The target is the putative RNA binding protein YcfA (HicA-like mRNA interferase family) from an unclassified Kribbella, or possibly one domain of it.

Target sequence, whose residues take no prefix: MICRLCCLVTRLTLVKAREVIRAIQRAGGTQTRQVGSHRRFRVDYTRPDGSPGIVFTTVPDHGGDIPIGTLASIEKALEPALGKGWLRG

Starting antibody Fv, with heavy (H:) and light (L:) chains each numbered sequentially: VH: EVQLLESGPELVRLGASVKVSCKASGYDFTDYAIYWVKQSHGKSLEWIGYIISYSGKASYNQKFKGKATLTVDKSSSTAFMHLNSLTSEDSAVYYCARFDGETPGGKPEDYWGQGTSVTVSS VL: DIVMTQAAPSVPVTPGESVSISCRSSKSLLNKNGKNALYWFLQRPGQSPQLLIYRASNRASGVPDRFSGSGSGTAFTLRISKVEAEDVGVYYCMQTAQPPRTFGGGTKLDVK

Structure prediction before any mutation:
């Protein structure tokens, strides 16, 4: 049997902070500051009316996996700049 | 409390230059763009351009390219507008402003400086 | 550039009356998202402009409900019901449908 639970866990994967940070940076985000283990990123984009759009997120970098709820928050925060599903598909 | 404080009134001669400052307080200056708006006496408002405080990248209304130059100093949380080769048509009140776009769950907000009067004399 | 026209340069009004201010654009302000890129600002005497209405009909934060916006496409109206003395100033419409953003010429509300 294909491991349906393993596939669901893989789709909901616990992802390391380094991988999330790299994805943000490859998408054009830059780190603006860090407080303790929390790194703040910004992504600039152009809104439909030609005005500047700016979105932010914070990535907890504790050396372990990022919880699924935190991944969802990161994905949603940058969605205006990067599109739906830019992080998790 | 978000505040934008502009420099004081300027009386300048034809052909000279002027630099208007806009000091921001009450927020992280690098998180937002600063816009500049011209209001000639008895006339409407004109959009000059904006500058992204973080990167220093500016965008201009084509009408003001070559006339206005926008810069920032991040260490002082201050935006600047330089106007060159002044003519009587440049006499106006100049505003700096911060405009927040709509967000999920948030209405747009606007914050304006008090305006800087520039008077170009012959 | 999109030309914004406010045909009335001023409108006298008595406190307690209602007034409408018109704004027309040289091109439709209806975006691909079905939203009108039309904004209203108030500049009170000696003050900076302030946002009143965004996307034609939505009140900005802190704006009393006696202010309402309507219209679509190329014709827009700002209505002020039960005008108060504090409503004195110049009202500007502005478009963001096409760069550069442009303002109307303004309509002065002269509250007697």
């Amino acid at each position: 049997m294909i491991c349906r639970l393993c596939c669901l866990v893989t789709r909901l994967t616990l992802v390391k902070a380094r991988e999330v940070i790299r994805a943000i940076q490859r998408a054009g985000g830059t780190q603006t500051r860090q407080v303790g283990s929390h790194r703040r990123f910004r992504v600039d984009y152009t809104r439909p009316d030609g005005s500047p759009g700016i979105v932010f997120t914070t990535v907890p970098d504790h050396g372990g996996d990022i919880p699924i709820g935190t991944l969802a928050s990161i994905e949603k925060a940058l969605e205006p700049a990067l599109g739906k599903g830019w992080l998790r598909g | 409390e978000v505040q934008l404080l502009e420099s004081g009134p300027e009386l300048v001669r034809l052909g000279a230059s002027v630099k208007v400052s806009c000091k921001a307080s009450g927020y992280d200056f690098t998180d937002y763009a600063i816009y500049w708006v011209k209001q000639s006496h008895g006339k409407s408002l004109e959009w000059i351009g904006y500058i992204i405080s973080y990167s220093g990248k500016a965008s201009y209304n084509q009408k003001f390219k070559g006339k206005a130059t926008l810069t920032v100093d991040k260490s002082s949380s201050t935006a600047f507008m330089h106007l060159n080769s002044l003519t009587s048509e440049d006499s106006a009140v100049y505003y700096c402003a911060r405009f927040d776009g709509e967000t999920p769950g948030g209405k747009p907000e606007d914050y304006w400086g008090q305006g800087t009067s520039v008077t170009v004399s012959s | 550039d999109i030309v914004m026209t406010q045909a009335a340069p001023s409108v006298p009004v008595t406190p307690g009356e209602s007034v409408s201010i018109s704004c027309r654009s040289s091109k439709s302000l209806l975006n691909k998202n079905g939203k009108n890129a039309l904004y209203w600002f108030l500049q009170r005497p000696g003050q900076s402009p302030q946002l009143l209405i965004y996307r034609a009909s939505n009140r900005a934060s802190g704006v009393p409900d006696r202010f309402s916006g309507s219209g679509s496409g190329t014709a827009f109206t700002l209505r002020i019901s039960k005008v108060e003395a504090e409503d004195v100033g110049v009202y500007y419409c502005m478009q963001t449908a096409q760069p550069p953003r442009t303002f109307g010429g303004g309509t002065k509300l002269d509250v007697k």

Every structure and every change in binding described here is a computed prediction, unconfirmed by experiment.

## Mutant 1

Following H:I52V, H:Y54P, L:T96S and L:R101F, the Fv is predicted to bind more weakly, so the starting Fv remains the working design. In that design, H:I52 and H:Y54 of CDR-H2 lie against P52 and R42 respectively, while in CDR-L3, L:T96 touches D49 and L:R101 forms a salt bridge with it. The mutant has no reliable pose. Smaller CDR-H2 side chains and an uncharged ring facing D49 could both contribute.

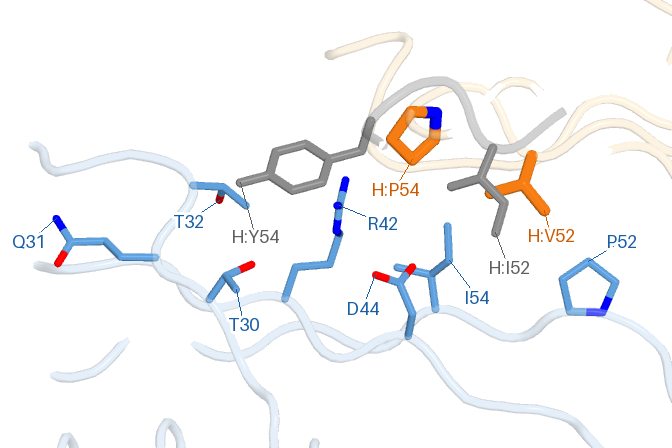
H:Y54P and H:I52V near R42, D44 and P52, with old side chains in gray, new ones in orange and target residues in blue. Only one of the repeated predictions is pictured each time, with dashes for its possible hydrogen bonds; the description keeps to bonds found in a majority of the models.

## Mutant 2

Should H:A33L, H:Y35F, H:Y54F and H:G101K be adopted, the target is expected to be held more weakly. They are set aside. H:A33 and H:Y35 sit against P52, H:Y54 meets R42, and H:G101 in CDR-H3 grazes R47. Leucine may crowd P52, and both tyrosines lose their hydroxyls, but the mutant cannot be placed with confidence and the cause stays open.

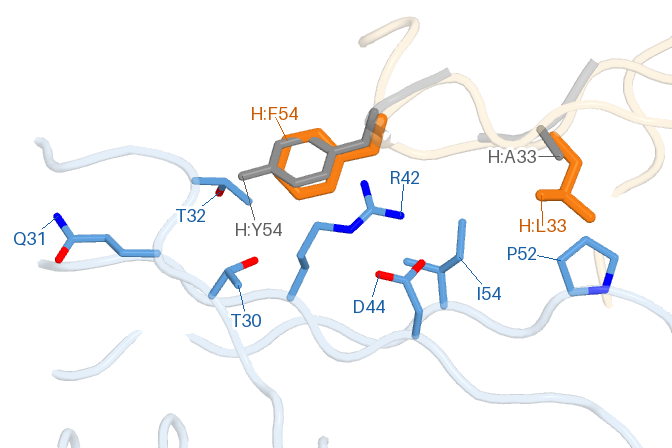
H:Y54F and H:A33L laid onto the earlier pose, near R42, P52 and I54.

## Mutant 3

Flag on H:D31K, H:Y32F, H:Y50R and H:Y54V: predicted affinity loss. The working design is unchanged. Its H:D31, in CDR-H1, pairs with R40 and rests against F56, while H:Y32 brushes I54, H:Y50 covers P52 and H:Y54 meets R42. No dependable pose emerges for the mutant. Reversing the charge opposite R40 is a plausible liability, though it is not tested alone.

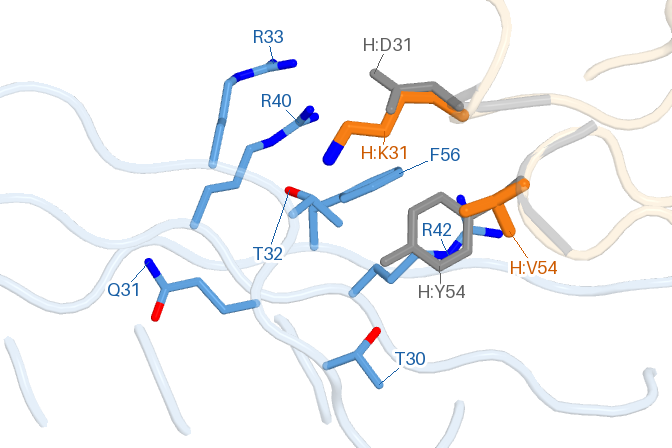
H:D31K and H:Y54V laid onto the earlier pose, near R33, R40, R42 and F56.

## Mutant 4

Consider H:D28G, H:Y50E, H:G101A and L:R101L. Relative to the working design, predicted affinity is lowered, and none is kept. The substitutions remove the charges that pair H:D28 with R33 and L:R101 with D49, put a carboxylate where H:Y50 covers P52, and add a methyl near R47. The pose becomes uncertain, perhaps because both charged and nonpolar contacts are given up together.

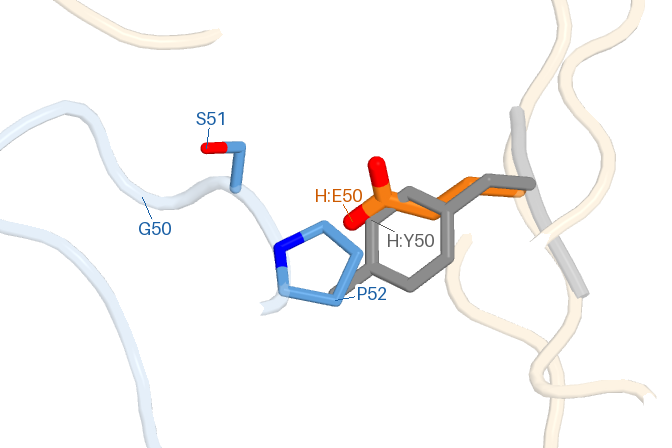
H:Y50E laid onto the earlier pose, beside G50, S51 and P52.

## Mutant 5

Following H:D31Y, H:Y35W, H:Y54R and L:P99A, modelled binding is weaker, and the working design stays. Tyrosine cannot reproduce the salt bridge from H:D31 to R40, tryptophan needs more room than H:Y35 beside P52, and H:R54 would bring like charge toward R42. L:P99 only skims D49. These are possible causes only, since the mutant yields no trustworthy pose.

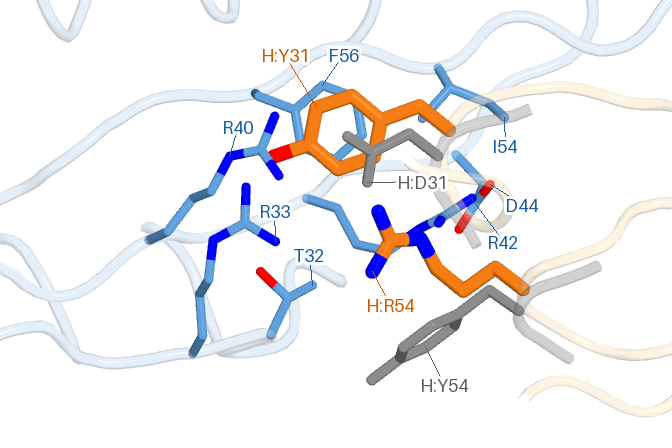
H:D31Y and H:Y54R laid onto the earlier pose, near R40, R42 and F56.

## Mutant 6

Should H:G101R, H:P104R and L:R101Q be adopted, the target is predicted to be held far more tightly. This mutant becomes the working design.

Where glycine barely reached R47, H:R101 lies along it, forms a salt bridge with D49 and hydrogen-bonds to S51. L:Q101 trades the former light-chain salt bridge for a hydrogen bond and packing with D49. H:R104, like the proline before it, makes no steady contact. Nearby, H:Y35 gains a hydrogen bond to R47, and H:E102 bonds to Y45 and meets V55. The positive partner for D49 thus moves to CDR-H3, and the broader polar network plausibly outweighs the like charge between H:R101 and R47. The gain belongs to the set as a whole.

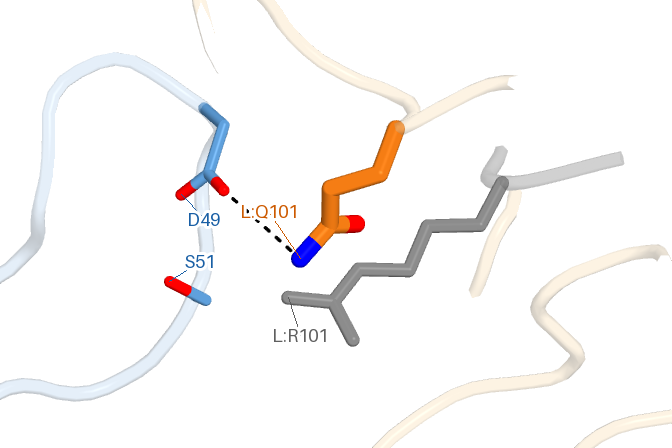
L:R101Q beside D49 and S51.

## Mutant 7

Flag on L:T96R: large predicted affinity loss. It is not kept. Threonine fits against D49, whereas the arginine mutant has no reliable pose. An arginine facing an aspartate looks attractive, but D49 already pairs with H:R101 and R47 is close, so more bulk and positive charge probably overload the site.

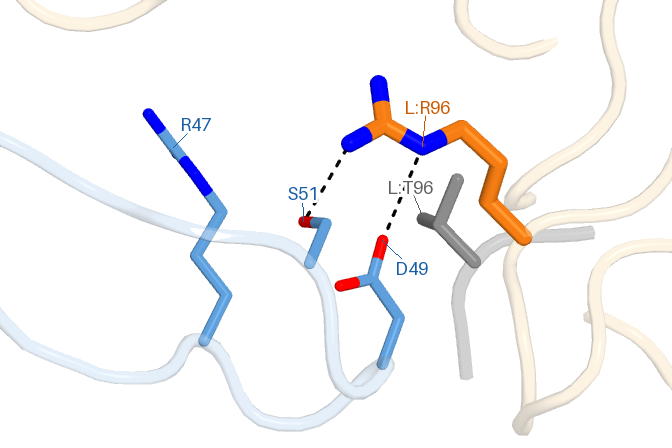
L:T96R near R47, D49 and S51.

## Mutant 8

Consider H:Y35K, H:Y50L, H:F99I and H:E102D. Predicted affinity is sharply lowered, and the working design stands. There, H:Y35 hydrogen-bonds to R47 and H:Y50 to the G50 backbone, and both rings cover S51 and P52. H:F99 grazes R47, while H:E102 bonds to Y45, pairs with R47 and touches V55 and P80. The mutant cannot be placed confidently. Losing the rings around P52 and shortening the acid's reach are both credible causes.

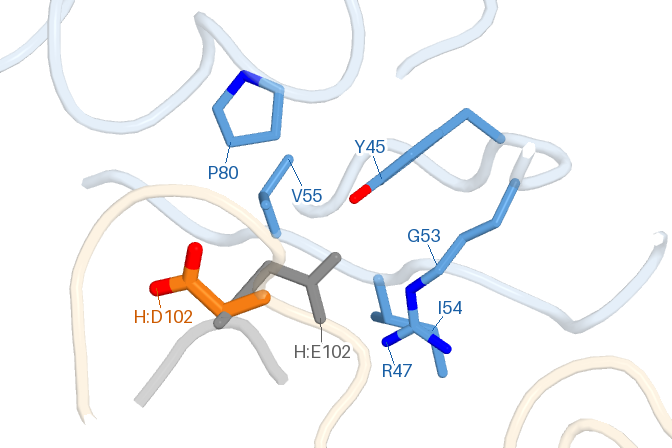
H:E102D laid onto the earlier pose, near Y45, R47, V55 and P80.

## Mutant 9

Following H:I34L, H:A58T, L:T96S and L:A97L, the Fv is predicted to bind more strongly, and all are carried into the working design. L:S96 hydrogen-bonds to D49 where threonine only leaned on it, and L:Q101 gains a bond to the D49 backbone. Neither heavy-chain position contacts the target steadily, before or after, and L:L97 skims P48 and D49 as alanine did. H:Y35 loses its hold on R47 and S51, and H:E102 leaves V55.

A better polar fit around D49 may explain the gain. However, L:T96S is not isolated here, and it also appears in mutant 1, which has different partners and fares worse.

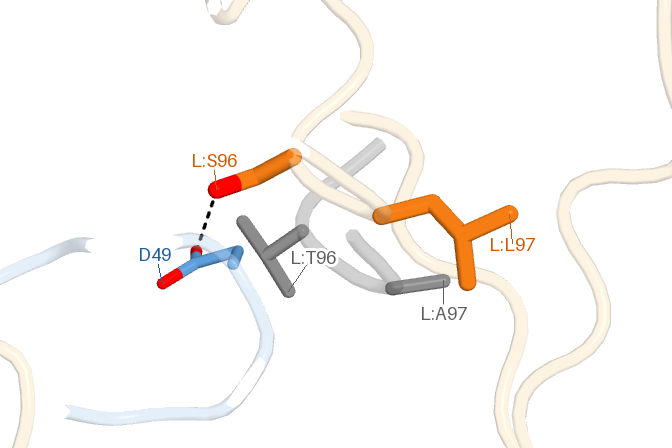
L:T96S and L:A97L beside D49.

## Mutant 10

Should L:L97I be adopted, the target is expected to be held about equally tightly, so leucine stays. Isoleucine keeps the faint touch on D49 and drops the one on P48. This CDR-L3 position seems too peripheral for side-chain branching to matter.

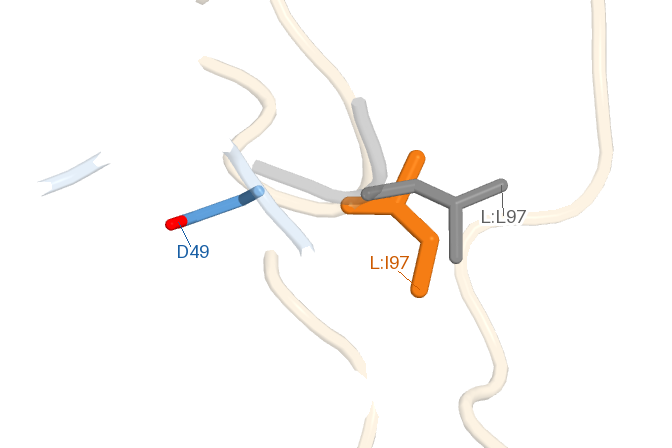
L:L97I beside D49.

## Mutant 11

Flag on H:Y32E: predicted affinity loss. Tyrosine is retained. Both residues only brush I54, so the contacts do not explain the result. The ring may support CDR-H1, or a carboxylate may be poorly suited to a nonpolar neighbour.

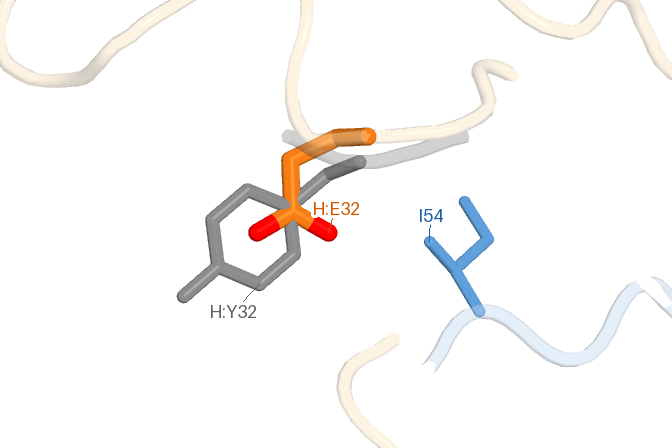
H:Y32E beside I54.

## Mutant 12

Consider H:T103D. Relative to the working design, predicted affinity is raised, and the substitution is carried forward. Threonine at this CDR-H3 position has no steady contact, but aspartate hydrogen-bonds to Y45, forms a salt bridge with R47 and rests against P80. H:R104 now also reaches the I54 backbone and lies against F56, while H:Y54 loses a contact with T32.

This single substitution accounts for the gain. Its carboxylate suits the neighbouring hydroxyl and guanidinium of the target, and may also offset the like charge between R47 and H:R101.

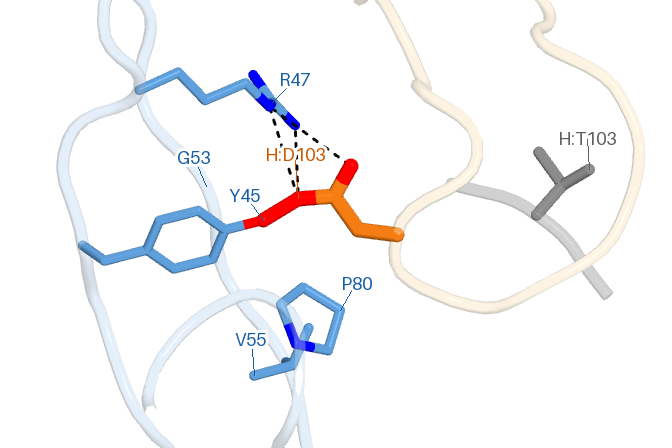
H:T103D near Y45, R47 and P80, with the old binder laid onto the new pose.

## Mutant 13

Following H:Y50R, H:Y54D and H:D103L, predicted binding is much weaker, and the working design is kept. The mutant gives up the H:Y50 ring over S51 and P52, with its bond to the G50 backbone, and the H:Y54 ring against R42. Leucine also cannot make the polar contacts of H:D103 with Y45 and R47. No dependable pose remains to show which loss matters most.

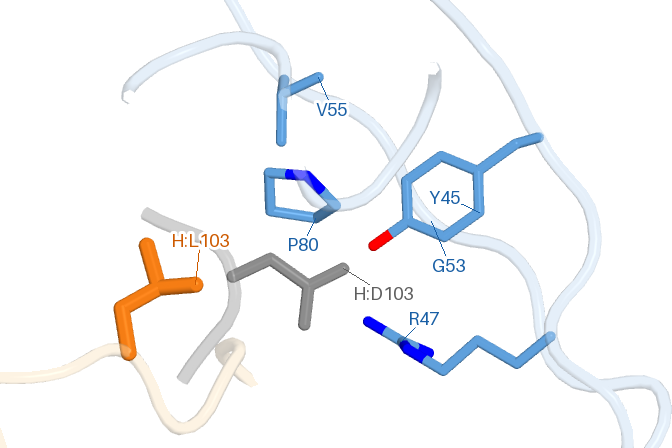
H:D103L laid onto the earlier pose, near Y45, R47 and P80.

## Mutant 14

Should H:T30L, H:I52F, H:D103M and H:R104M be adopted, the target is predicted to be held more weakly. None is kept. H:L30 preserves the hydrogen bond to R42, which uses the binder's backbone. H:F52 spreads beyond P52 to D44, Y45, G53 and I54, and new contacts join H:Y50 to T46, H:Y54 to T32 and H:S55 to D44.

Against this, the methionines lose the steady contacts of H:D103 and H:R104. H:D28 also parts from R33, and H:D31 from R40 and F56. The added CDR-H2 contacts apparently do not make up for these losses.

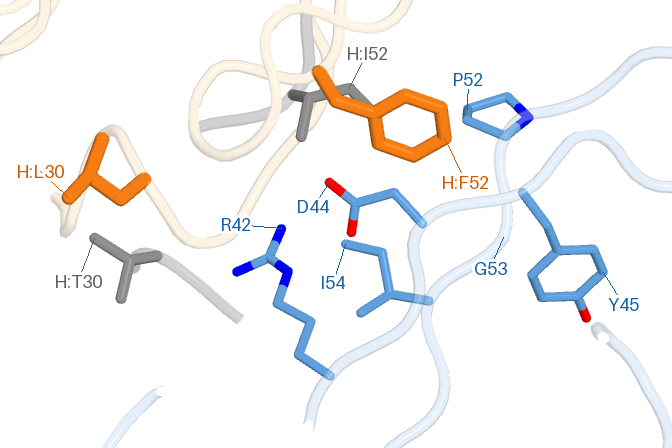
H:I52F and H:T30L near R42, D44, Y45, P52 and I54.

## Mutant 15

Flag on H:I52F alone: large predicted affinity loss. Isoleucine stays. Phenylalanine again extends from P52 across D44, Y45, G53 and I54, with the same new CDR-H2 contacts, and again H:D28 and H:D31 lose their partners. This substitution is therefore enough to cause the rearrangement. The larger ring probably shifts the binder, buying local packing at the cost of the CDR-H1 salt bridges. The contacts do not explain why the penalty is greater than in mutant 14.

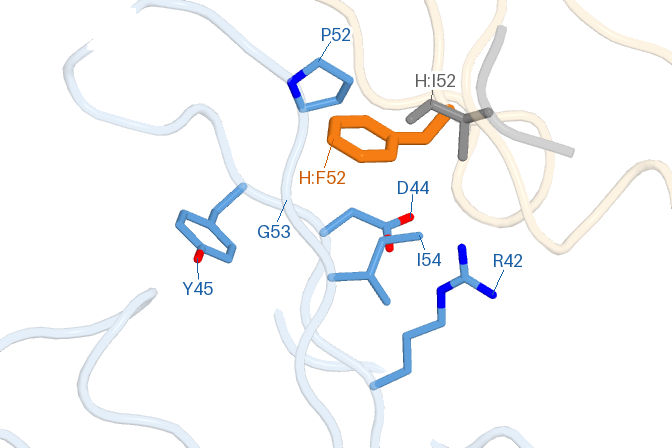
H:I52F near D44, Y45, P52, G53 and I54.

## Mutant 16

Consider L:L97E. Predicted affinity is neither appreciably raised nor lowered, and leucine is retained. Glutamate skims D49 and no longer reaches P48. That even an acid is tolerated so near D49 suggests this side chain contributes little to the interface.

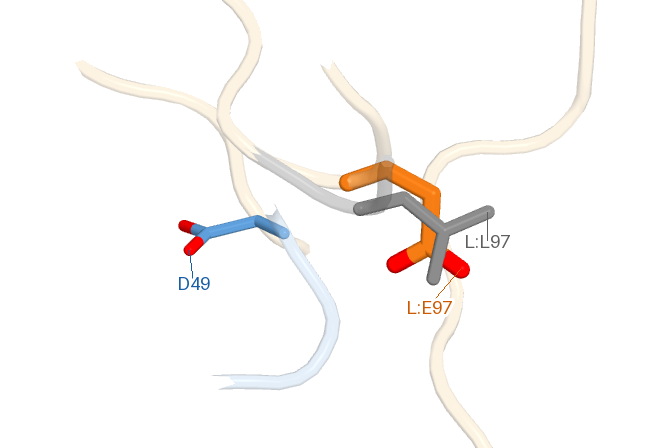
L:L97E beside D49.

## Mutant 17

Following H:I52M, H:Y54A and H:D103L, the Fv is predicted to bind far more weakly, and the working design stands. A flexible methionine replaces the branched side chain on P52, alanine removes the ring against R42, and leucine removes the acid that serves Y45 and R47. The mutant has no reliable pose. It shares H:D103L with mutant 13, but both also alter CDR-H2, so the loss cannot be assigned to leucine alone.

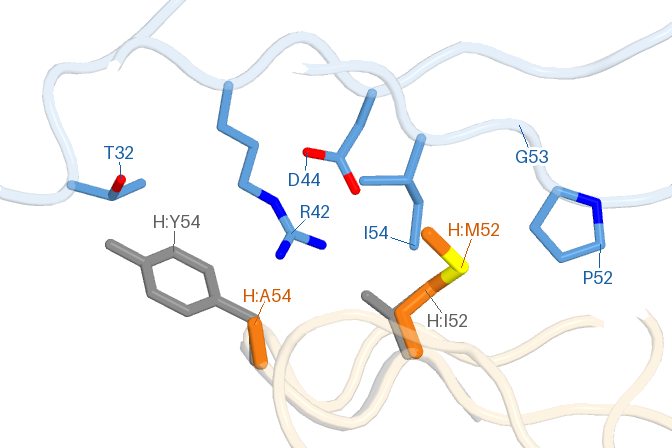
H:I52M and H:Y54A laid onto the earlier pose, near R42, P52 and I54.

## The final design

The best design is mutant 12, which has a confidently modelled interface and is predicted to bind far more strongly than the starting Fv. It carries H:I34L, H:A58T, H:G101R, H:T103D, H:P104R, L:T96S, L:A97L and L:R101Q.

Final sequence: VH: EVQLLESGPELVRLGASVKVSCKASGYDFTDYALYWVKQSHGKSLEWIGYIISYSGKTSYNQKFKGKATLTVDKSSSTAFMHLNSLTSEDSAVYYCARFDREDRGGKPEDYWGQGTSVTVSS VL: DIVMTQAAPSVPVTPGESVSISCRSSKSLLNKNGKNALYWFLQRPGQSPQLLIYRASNRASGVPDRFSGSGSGTAFTLRISKVEAEDVGVYYCMQSLQPPQTFGGGTKLDVK

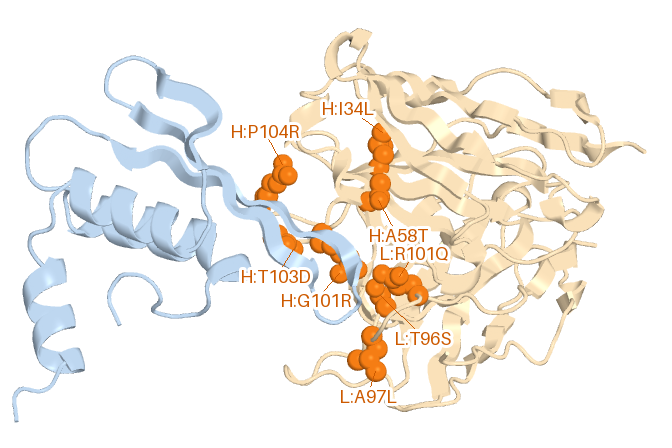
The whole final complex, with the target in pale blue, the binder in pale orange and side chains that differ from the start as orange spheres.

## What this target wants

The predictions favor acids opposite the target's arginines: H:D28 for R33, H:D31 for R40, and H:D103 for R47 and neighbouring Y45. The last has the clearest support, from a single substitution. At D49, they favor a salt bridge from H:R101 and a small hydrogen-bonding side chain at L:S96, with L:P99 lying against D49 and G50. These CDR-H3 and CDR-L3 gains around D49 arrive in combinations, so individual shares are uncertain. H:R104 extends the interface to the I54 backbone and F56 once H:D103 is present.

Around P52, the models favor keeping the close fit of H:A33, H:Y35, H:Y50 and H:I52, with H:Y54 and the H:T30 backbone engaging R42. Every mutant that replaces one of these tyrosines fares worse, though always with other substitutions present. L:L97 is tolerant, accepting isoleucine or glutamate with little predicted change.

The clearest things to avoid are phenylalanine in place of H:I52, arginine at light-chain position 96 and glutamate in place of H:Y32. Extra packing is not favored when it costs the salt bridges to R33 and R40.